Antibody variants against lumazine synthase

An arginine on a beta strand, with a valine on either side, was the most distinctive residue of this site on 6,7-dimethyl-8-ribityllumazine synthase from Actinomycetota, an enzyme of riboflavin biosynthesis. The binder was an antibody Fv. Every structure and change in binding described here was predicted, not measured.

Target sequence: MSGHTGAIPELPDVDASSVSLGIVVSTWHATICDALLEGALRAAGQLGVTEPVVVRVHGAIEIPVVAQALARKCDAVVALGVVIRGETPHFDYVCDAVTQGLTRVSLDLGTPVANGVLTTNTEQQALARAGLPNSSEDKGAQAAAAALSTALVLRDLAS

Starting heavy and light chains: VH: EVQLVESGAEVKKPGSSVKVSCKASGDKFSNYTYSWVRQAPGQGLEWMGGITPIIELTNYAQKFQGRVTITADESTSTAYMELSSLRSEDTAVYYCAREKYYKSLKSGSGRFLFVWGQGTTVTVSS VL: QSALTQPASVSGSLGQSVTISCTGSSSLDLEYNPVSWYQQHPGKAPNLMIYDSVRASGVSNRFSGSKSGNTASLTISGLQAEDEADYYCSSEDVNFRIVFGGGTKLTVL

This is the structural model for those sequences.
Amino acid sequence: MSGHTGAIPELPDVDASSVSLGIVVSTWHATICDALLEGALRAAGQLGVTEPVVVRVHGAIEIPVVAQALARKCDAVVALGVVIRGETPHFDYVCDAVTQGLTRVSLDLGTPVANGVLTTNTEQQALARAGLPNSSEDKGAQAAAAALSTALVLRDLAS
Amino acid sequence: EVQLVESGAEVKKPGSSVKVSCKASGDKFSNYTYSWVRQAPGQGLEWMGGITPIIELTNYAQKFQGRVTITADESTSTAYMELSSLRSEDTAVYYCAREKYYKSLKSGSGRFLFVWGQGTTVTVSS
Amino acid sequence: QSALTQPASVSGSLGQSVTISCTGSSSLDLEYNPVSWYQQHPGKAPNLMIYDSVRASGVSNRFSGSKSGNTASLTISGLQAEDEADYYCSSEDVNFRIVFGGGTKLTVL
Repeated sequence: MSGHTGAIPELPDVDASSVSLGIVVSTWHATICDALLEGALRAAGQLGVTEPVVVRVHGAIEIPVVAQALARKCDAVVALGVVIRGETPHFDYVCDAVTQGLTRVSLDLGTPVANGVLTTNTEQQALARAGLPNSSEDKGAQAAAAALSTALVLRDLAS
Repeated sequence: EVQLVESGAEVKKPGSSVKVSCKASGDKFSNYTYSWVRQAPGQGLEWMGGITPIIELTNYAQKFQGRVTITADESTSTAYMELSSLRSEDTAVYYCAREKYYKSLKSGSGRFLFVWGQGTTVTVSS
Repeated sequence: QSALTQPASVSGSLGQSVTISCTGSSSLDLEYNPVSWYQQHPGKAPNLMIYDSVRASGVSNRFSGSKSGNTASLTISGLQAEDEADYYCSSEDVNFRIVFGGGTKLTVL
């Protein structure tokens, strides 16, 4: 609401209203993922994008293939999710699949894909970065701002 | 403000198929998800499935899996629902609706159907 | 049978309040899934009234939504004749499928 919340990042002073945005968000850990999505939607709206496409998947491993589908159609993509060590026996594999997959999608398609997937050792660390009232960071808002800003940079380079 | 206008009433024979259209007004048709909901006479609402047109992502209710096909045409801003192998119990009003994500500080995100078409009556009789 | 359970009917007198309940199941836990409420007058399409605890645009403040554990409630205060309708709750399951309750017929006496 007000600037007194403290954790909300200062957003770039750009107008991204002409940028189409796709968001893929996982739903494992609903509280954290919903907070990431809220932050991304708020930041996108402040930069002029009020109707992004939002697609939900069950877990972080499903994010890259959906991000790829969105990146073919949108000017920018945000990936949101959370992976917490100890909640999956495949923590390292999931983190690798997400990071390498999103990078591959972005470079192959020339579309900004911001990685807002939290990968932490504890749930408390993820809560601290999800843009909740007592969080120290708002990763969802940061990812949305980065994706939109990068899309504008790419347009400038192509002109 | 978006409006959803559905195709007209249909009378069908058992074993045939019906395809109902839903034309959306306004911008950014492909950015939203569109749902199909039916209501048999004197019965409640029953979700059938939906589509997110930009990536052609579909999701169907288990009951209708294999009989329903939902598609979209971006150039005409129109969603379609086709139901095959019709039976008398498929007699119903078929609604299209546009979804929107809800987010709040209290309960998290979800989806809701904020715009509804007027409904299409499909009667299946011999 | 729906994963969301509503009473088949409720009634109330003009000017009074009524509450319509919606209870989840083991397969659809409303504690973790937001609930929406729809009003349907005879022969008309449904109309969104409440999503979670937020009133949809243009909906009277006589309508309020709340949730406690696995049960959501729609409360209508100051009942008017026009409130007589069918009311449906809705939420989604783990596979992102929308589920409706069986509906509640509200009669205004």

Numbering ran sequentially along each chain, without an antibody scheme. Binder residues carry the label heavy or light, and all others belong to the target.

In the starting model, the target's arginine, R56, formed a salt bridge with light E92, lay against light F96 and heavy Y101, and had heavy R111 nearby. CDR-H2 set heavy I54 and heavy I55 against strand residues V53 and V55 and helix residues A69, L70 and K73. CDR-H1 hydrogen bonded to E51, while CDR-H3 reached D34 and E38 on another helix. Each design was compared with its parent sequence, the best one up to that point.

The first design made heavy T52L in CDR-H2, and predicted binding was much stronger. The threonine had only grazed target V53, whereas leucine rested against it. A longer, nonpolar side chain probably covered this hydrophobic strand surface more fully. The mutation entered the parent sequence.

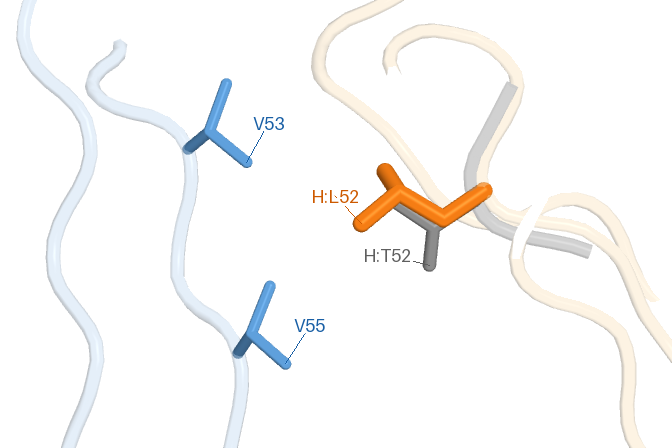
Heavy T52L, with the old side chain in gray, the new one in orange, and target V53 and V55 in blue. Only one of the repeated predictions is pictured each time, with dashes for its possible hydrogen bonds; the text goes by what most predictions agree on, which may be fewer bonds.

Light F96L, in CDR-L3, was expected to reduce affinity sharply. Phenylalanine had spanned target T27, R56, V57 and H58, but leucine kept only R56. Elsewhere, heavy N31 lost its hydrogen bond to the backbone of E51. Hydrophobicity alone seemed insufficient here, perhaps because a broad, flat ring covers surface that leucine cannot reach. The parent sequence stayed as it was.

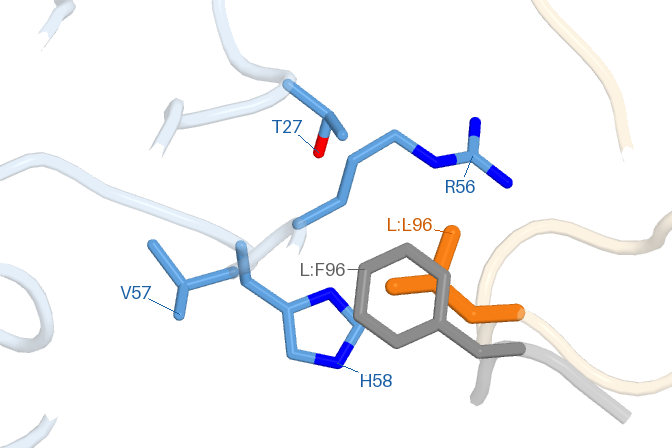
Light F96L beside target T27, R56, V57 and H58.

The next design paired light N95H with light F96K and was computed to be highly unfavorable. The asparagine had merely brushed target H58, while the phenylalanine had lain across T27 and R56 through H58. The variant could not be placed reliably, so its contacts were unknown. Replacing the ring with a positive charge near R56 was a plausible cause, although the two mutations were not separated. Both were dropped.

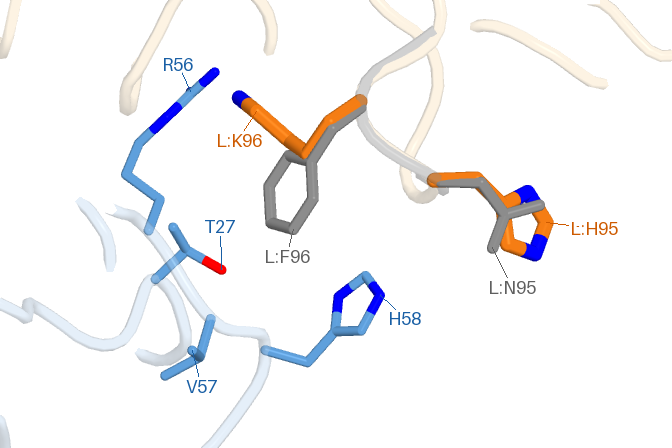
Light N95H and light F96K laid onto the parent's pose, with target T27, R56, V57 and H58.

Heavy I55K was expected to hurt binding badly. In the parent, this CDR-H2 isoleucine sat against A69 and L70 of the target helix, and with lysine no dependable complex emerged. Those nonpolar side chains presumably offered nothing to repay the cost of taking a charge out of water. Isoleucine remained.

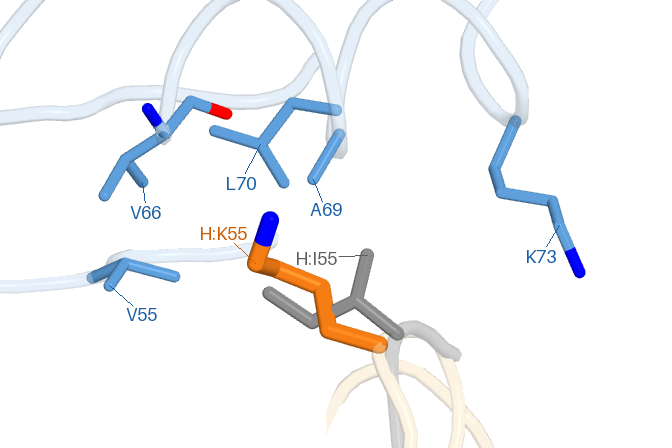
Heavy I55K overlaid on the parent's pose, near target V55, V66, A69, L70 and K73.

With light V94S and light F96L together, predicted binding was weaker. Serine preserved the hydrogen bond to target H58, which came from the binder's backbone and needed no particular side chain. Leucine again held only R56, and the bond from heavy N31 to E51 again disappeared. The setback was milder than with light F96L alone, suggesting some benefit from serine that the contacts did not explain. The pair was not carried forward.

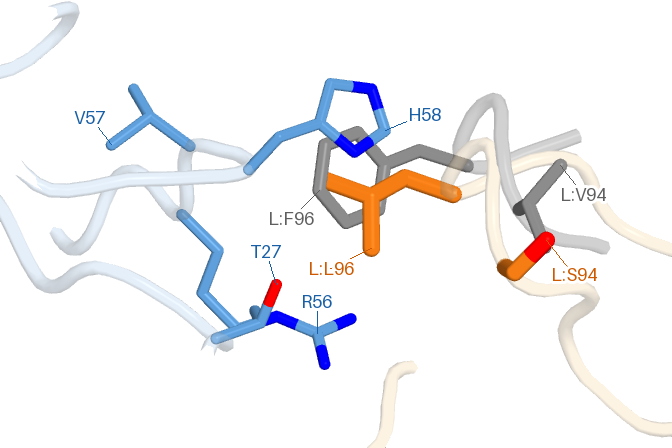
Light V94S and light F96L with target T27, R56, V57 and H58.

Combining heavy I54Q with heavy I55D was expected to reduce affinity greatly. The first isoleucine had contacted target V53 and K73, and the second A69 and L70. The model found no convincing arrangement for the variant. An amide and a carboxylate likely made poor substitutes on this mostly nonpolar surface, but their shares of the loss could not be assigned. Neither was kept.

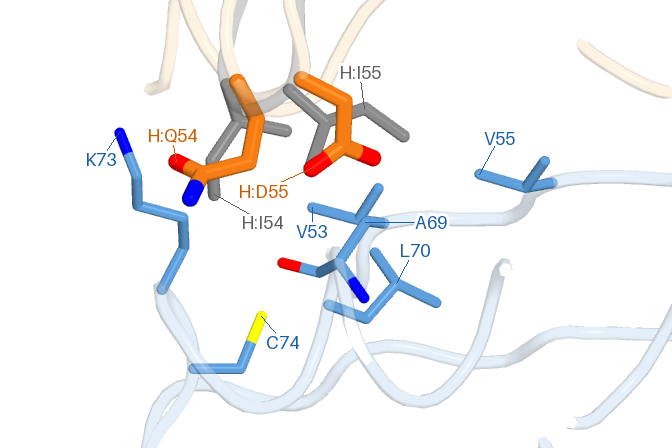
Heavy I54Q and heavy I55D placed on the parent's pose, among target V53, V55, A69, L70, K73 and C74.

For heavy I54D, the computed effect was strongly unfavorable, and the binding geometry was uncertain. An acid might seem a natural partner for target K73. However, lysine also has a long hydrocarbon stem, and the isoleucine had probably used that stem and V53 as one hydrophobic surface. The parent sequence was unchanged.

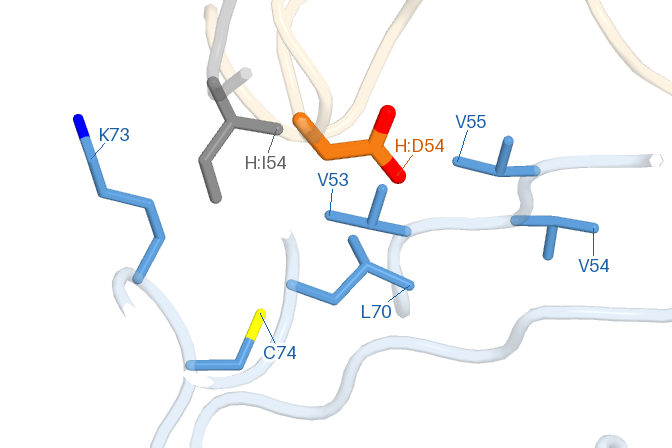
Heavy I54D superimposed on the parent's pose, with target V53, V54, V55, L70, K73 and C74.

Heavy R111F, in CDR-H3, was expected to enhance affinity. The binder's arginine had put a positive charge close to target R56. Phenylalanine instead lay against R56 and V54, while heavy Y101 gave up its contact with V54. The gain plausibly came both from relieving repulsion and from offering an aromatic face, a common partner for arginine. This design became the parent sequence.

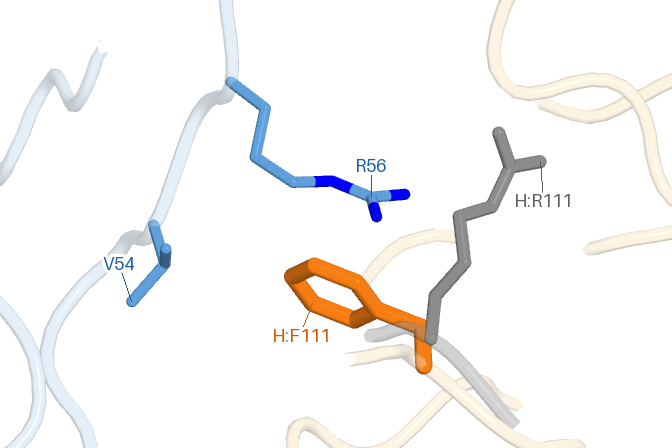
Heavy R111F next to target V54 and R56.

A design carrying heavy Y101L and light F96L had weaker predicted binding. In this parent, the tyrosine touched target L37 and L41, and its replacement touched L37 and V54. Light L96 once more reached only R56. Since light F96L had been unfavorable by itself, it could have accounted for the loss, leaving the effect of heavy Y101L unresolved. Both aromatic residues stayed.

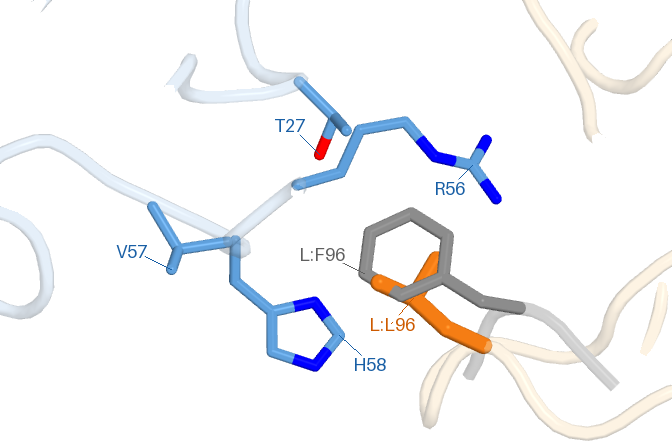
Light F96L against target T27, R56, V57 and H58.

Heavy K103V together with light V94S was expected to help binding. Valine in CDR-H3 met target D34 and E38 just as lysine had, and light position 94 only skimmed H58 before and after. The differences lay elsewhere: the backbone of heavy I54 gained a hydrogen bond to K73, heavy L105 reached A35, and heavy Y101 regained V54 as heavy F111 lost it. The loops may have settled into a better fit, though neither mutation could be credited alone. Both joined the parent sequence.

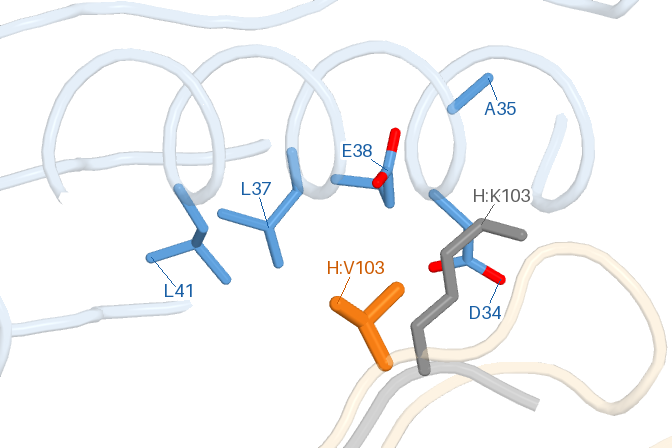
Heavy K103V alongside target D34, A35, L37, E38 and L41.

Heavy I54E made predicted binding much weaker. The isoleucine had supplied contacts with target V53 and K73 as well as the backbone hydrogen bond, and glutamate yielded no trustworthy placement. The longer acid thus fared poorly too, supporting the inference that this position needed nonpolar bulk more than a charge to match K73. It was set aside.

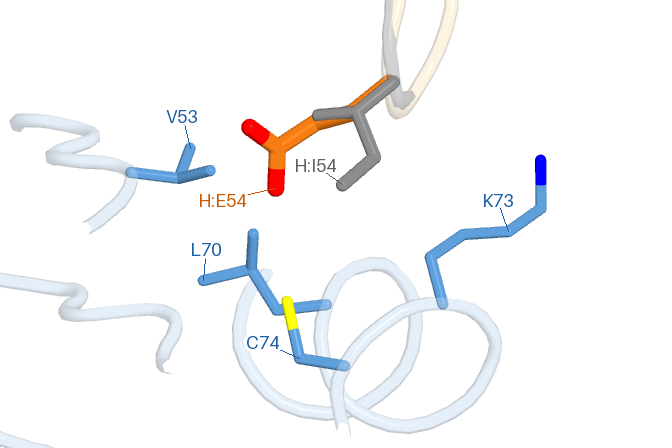
Heavy I54E laid onto the parent's pose, near target V53, L70, K73 and C74.

The combination of heavy I54E and light F96W was computed to be very unfavorable. It altered both the contact with target V53 and K73 and the ring covering T27 and R56 through H58, and no reliable structure resulted. Glutamate alone had already caused a large predicted loss, so the design said little about whether tryptophan could replace phenylalanine. Neither mutation was retained.

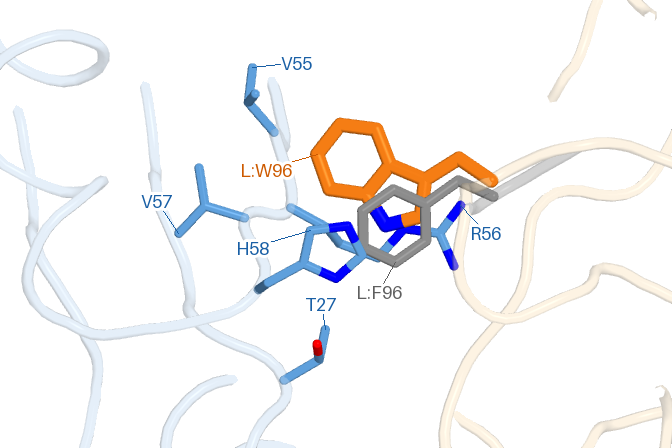
Light F96W overlaid on the parent's pose, with target T27, V55, R56, V57 and H58.

Heavy L105K left predicted binding about the same. Leucine in CDR-H3 had rested on target A35, E38 and L132. Lysine kept the E38 contact, added a salt bridge to it and hydrogen bonded to the backbone of G131, but it lost A35 and L132 and approached the positive R42. The new polar bonds apparently just offset the lost packing and added repulsion. The parent sequence kept leucine.

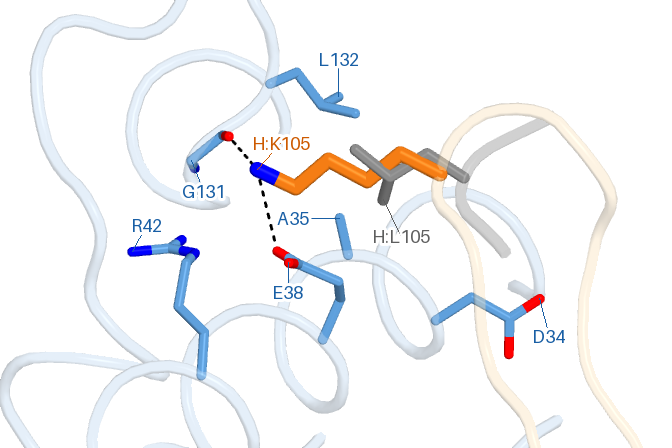
Heavy L105K among target D34, A35, E38, R42, G131 and L132.

Light N95S was computed to be roughly neutral. Asparagine and serine each made only glancing contact with target H58, so exchanging one small polar side chain for another probably changed little. The mutation was not adopted.

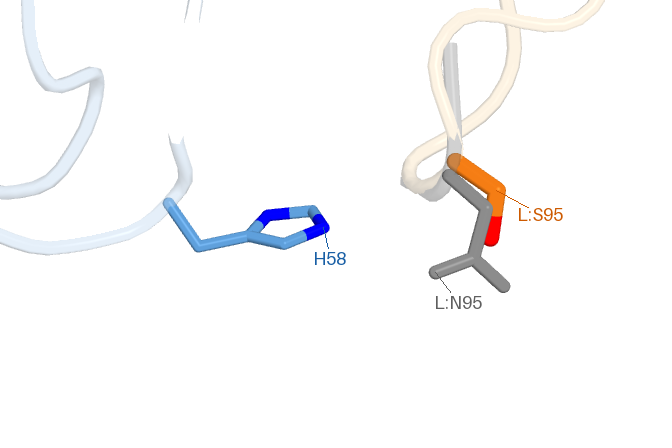
Light N95S beside target H58.

The best design overall carried heavy T52L, heavy K103V, heavy R111F and light V94S. Its interface was modelled with confidence, and its predicted binding was much stronger than that of the start.

Final heavy and light chains: VH: EVQLVESGAEVKKPGSSVKVSCKASGDKFSNYTYSWVRQAPGQGLEWMGGILPIIELTNYAQKFQGRVTITADESTSTAYMELSSLRSEDTAVYYCAREKYYVSLKSGSGFFLFVWGQGTTVTVSS VL: QSALTQPASVSGSLGQSVTISCTGSSSLDLEYNPVSWYQQHPGKAPNLMIYDSVRASGVSNRFSGSKSGNTASLTISGLQAEDEADYYCSSEDSNFRIVFGGGTKLTVL

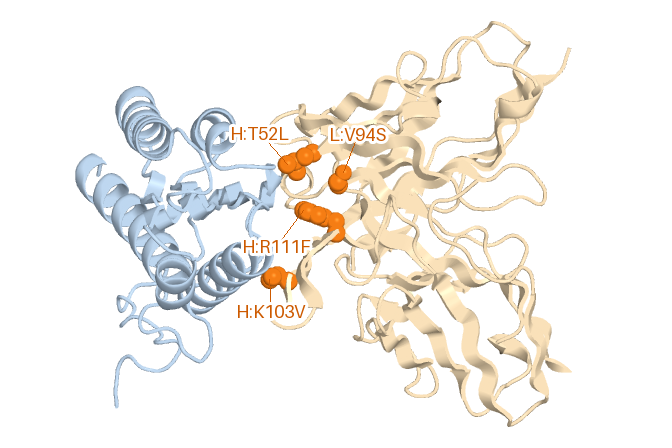
The whole final complex, with the target in pale blue, the binder in pale orange, and side chains that differ from the start as orange spheres.

The predictions favored a binder with two main nonpolar footholds. One was aliphatic, with heavy L52, heavy I54 and heavy I55 covering target V53, A69, L70 and K73. The other was aromatic and centered on target R56, with light F96 extending over T27, V57 and H58, heavy F111 alongside, and light E92 supplying the opposite charge. Along the helix from D34 to L41, heavy Y101, heavy V103 and heavy L105 added packing, with the valine favored in company with light S94. Hydrogen bonds from heavy N31 and heavy Y32 to E51, and from heavy S109 to D34, completed the modelled interface, although these residues, like light E92, were never varied.

Heavy position 105 tolerated lysine, and light position 95 tolerated serine. The predictions argued against charged replacements for the CDR-H2 isoleucines, even an acid beside target K73, against giving up the ring at light position 96, and against holding a positive side chain close to target R56.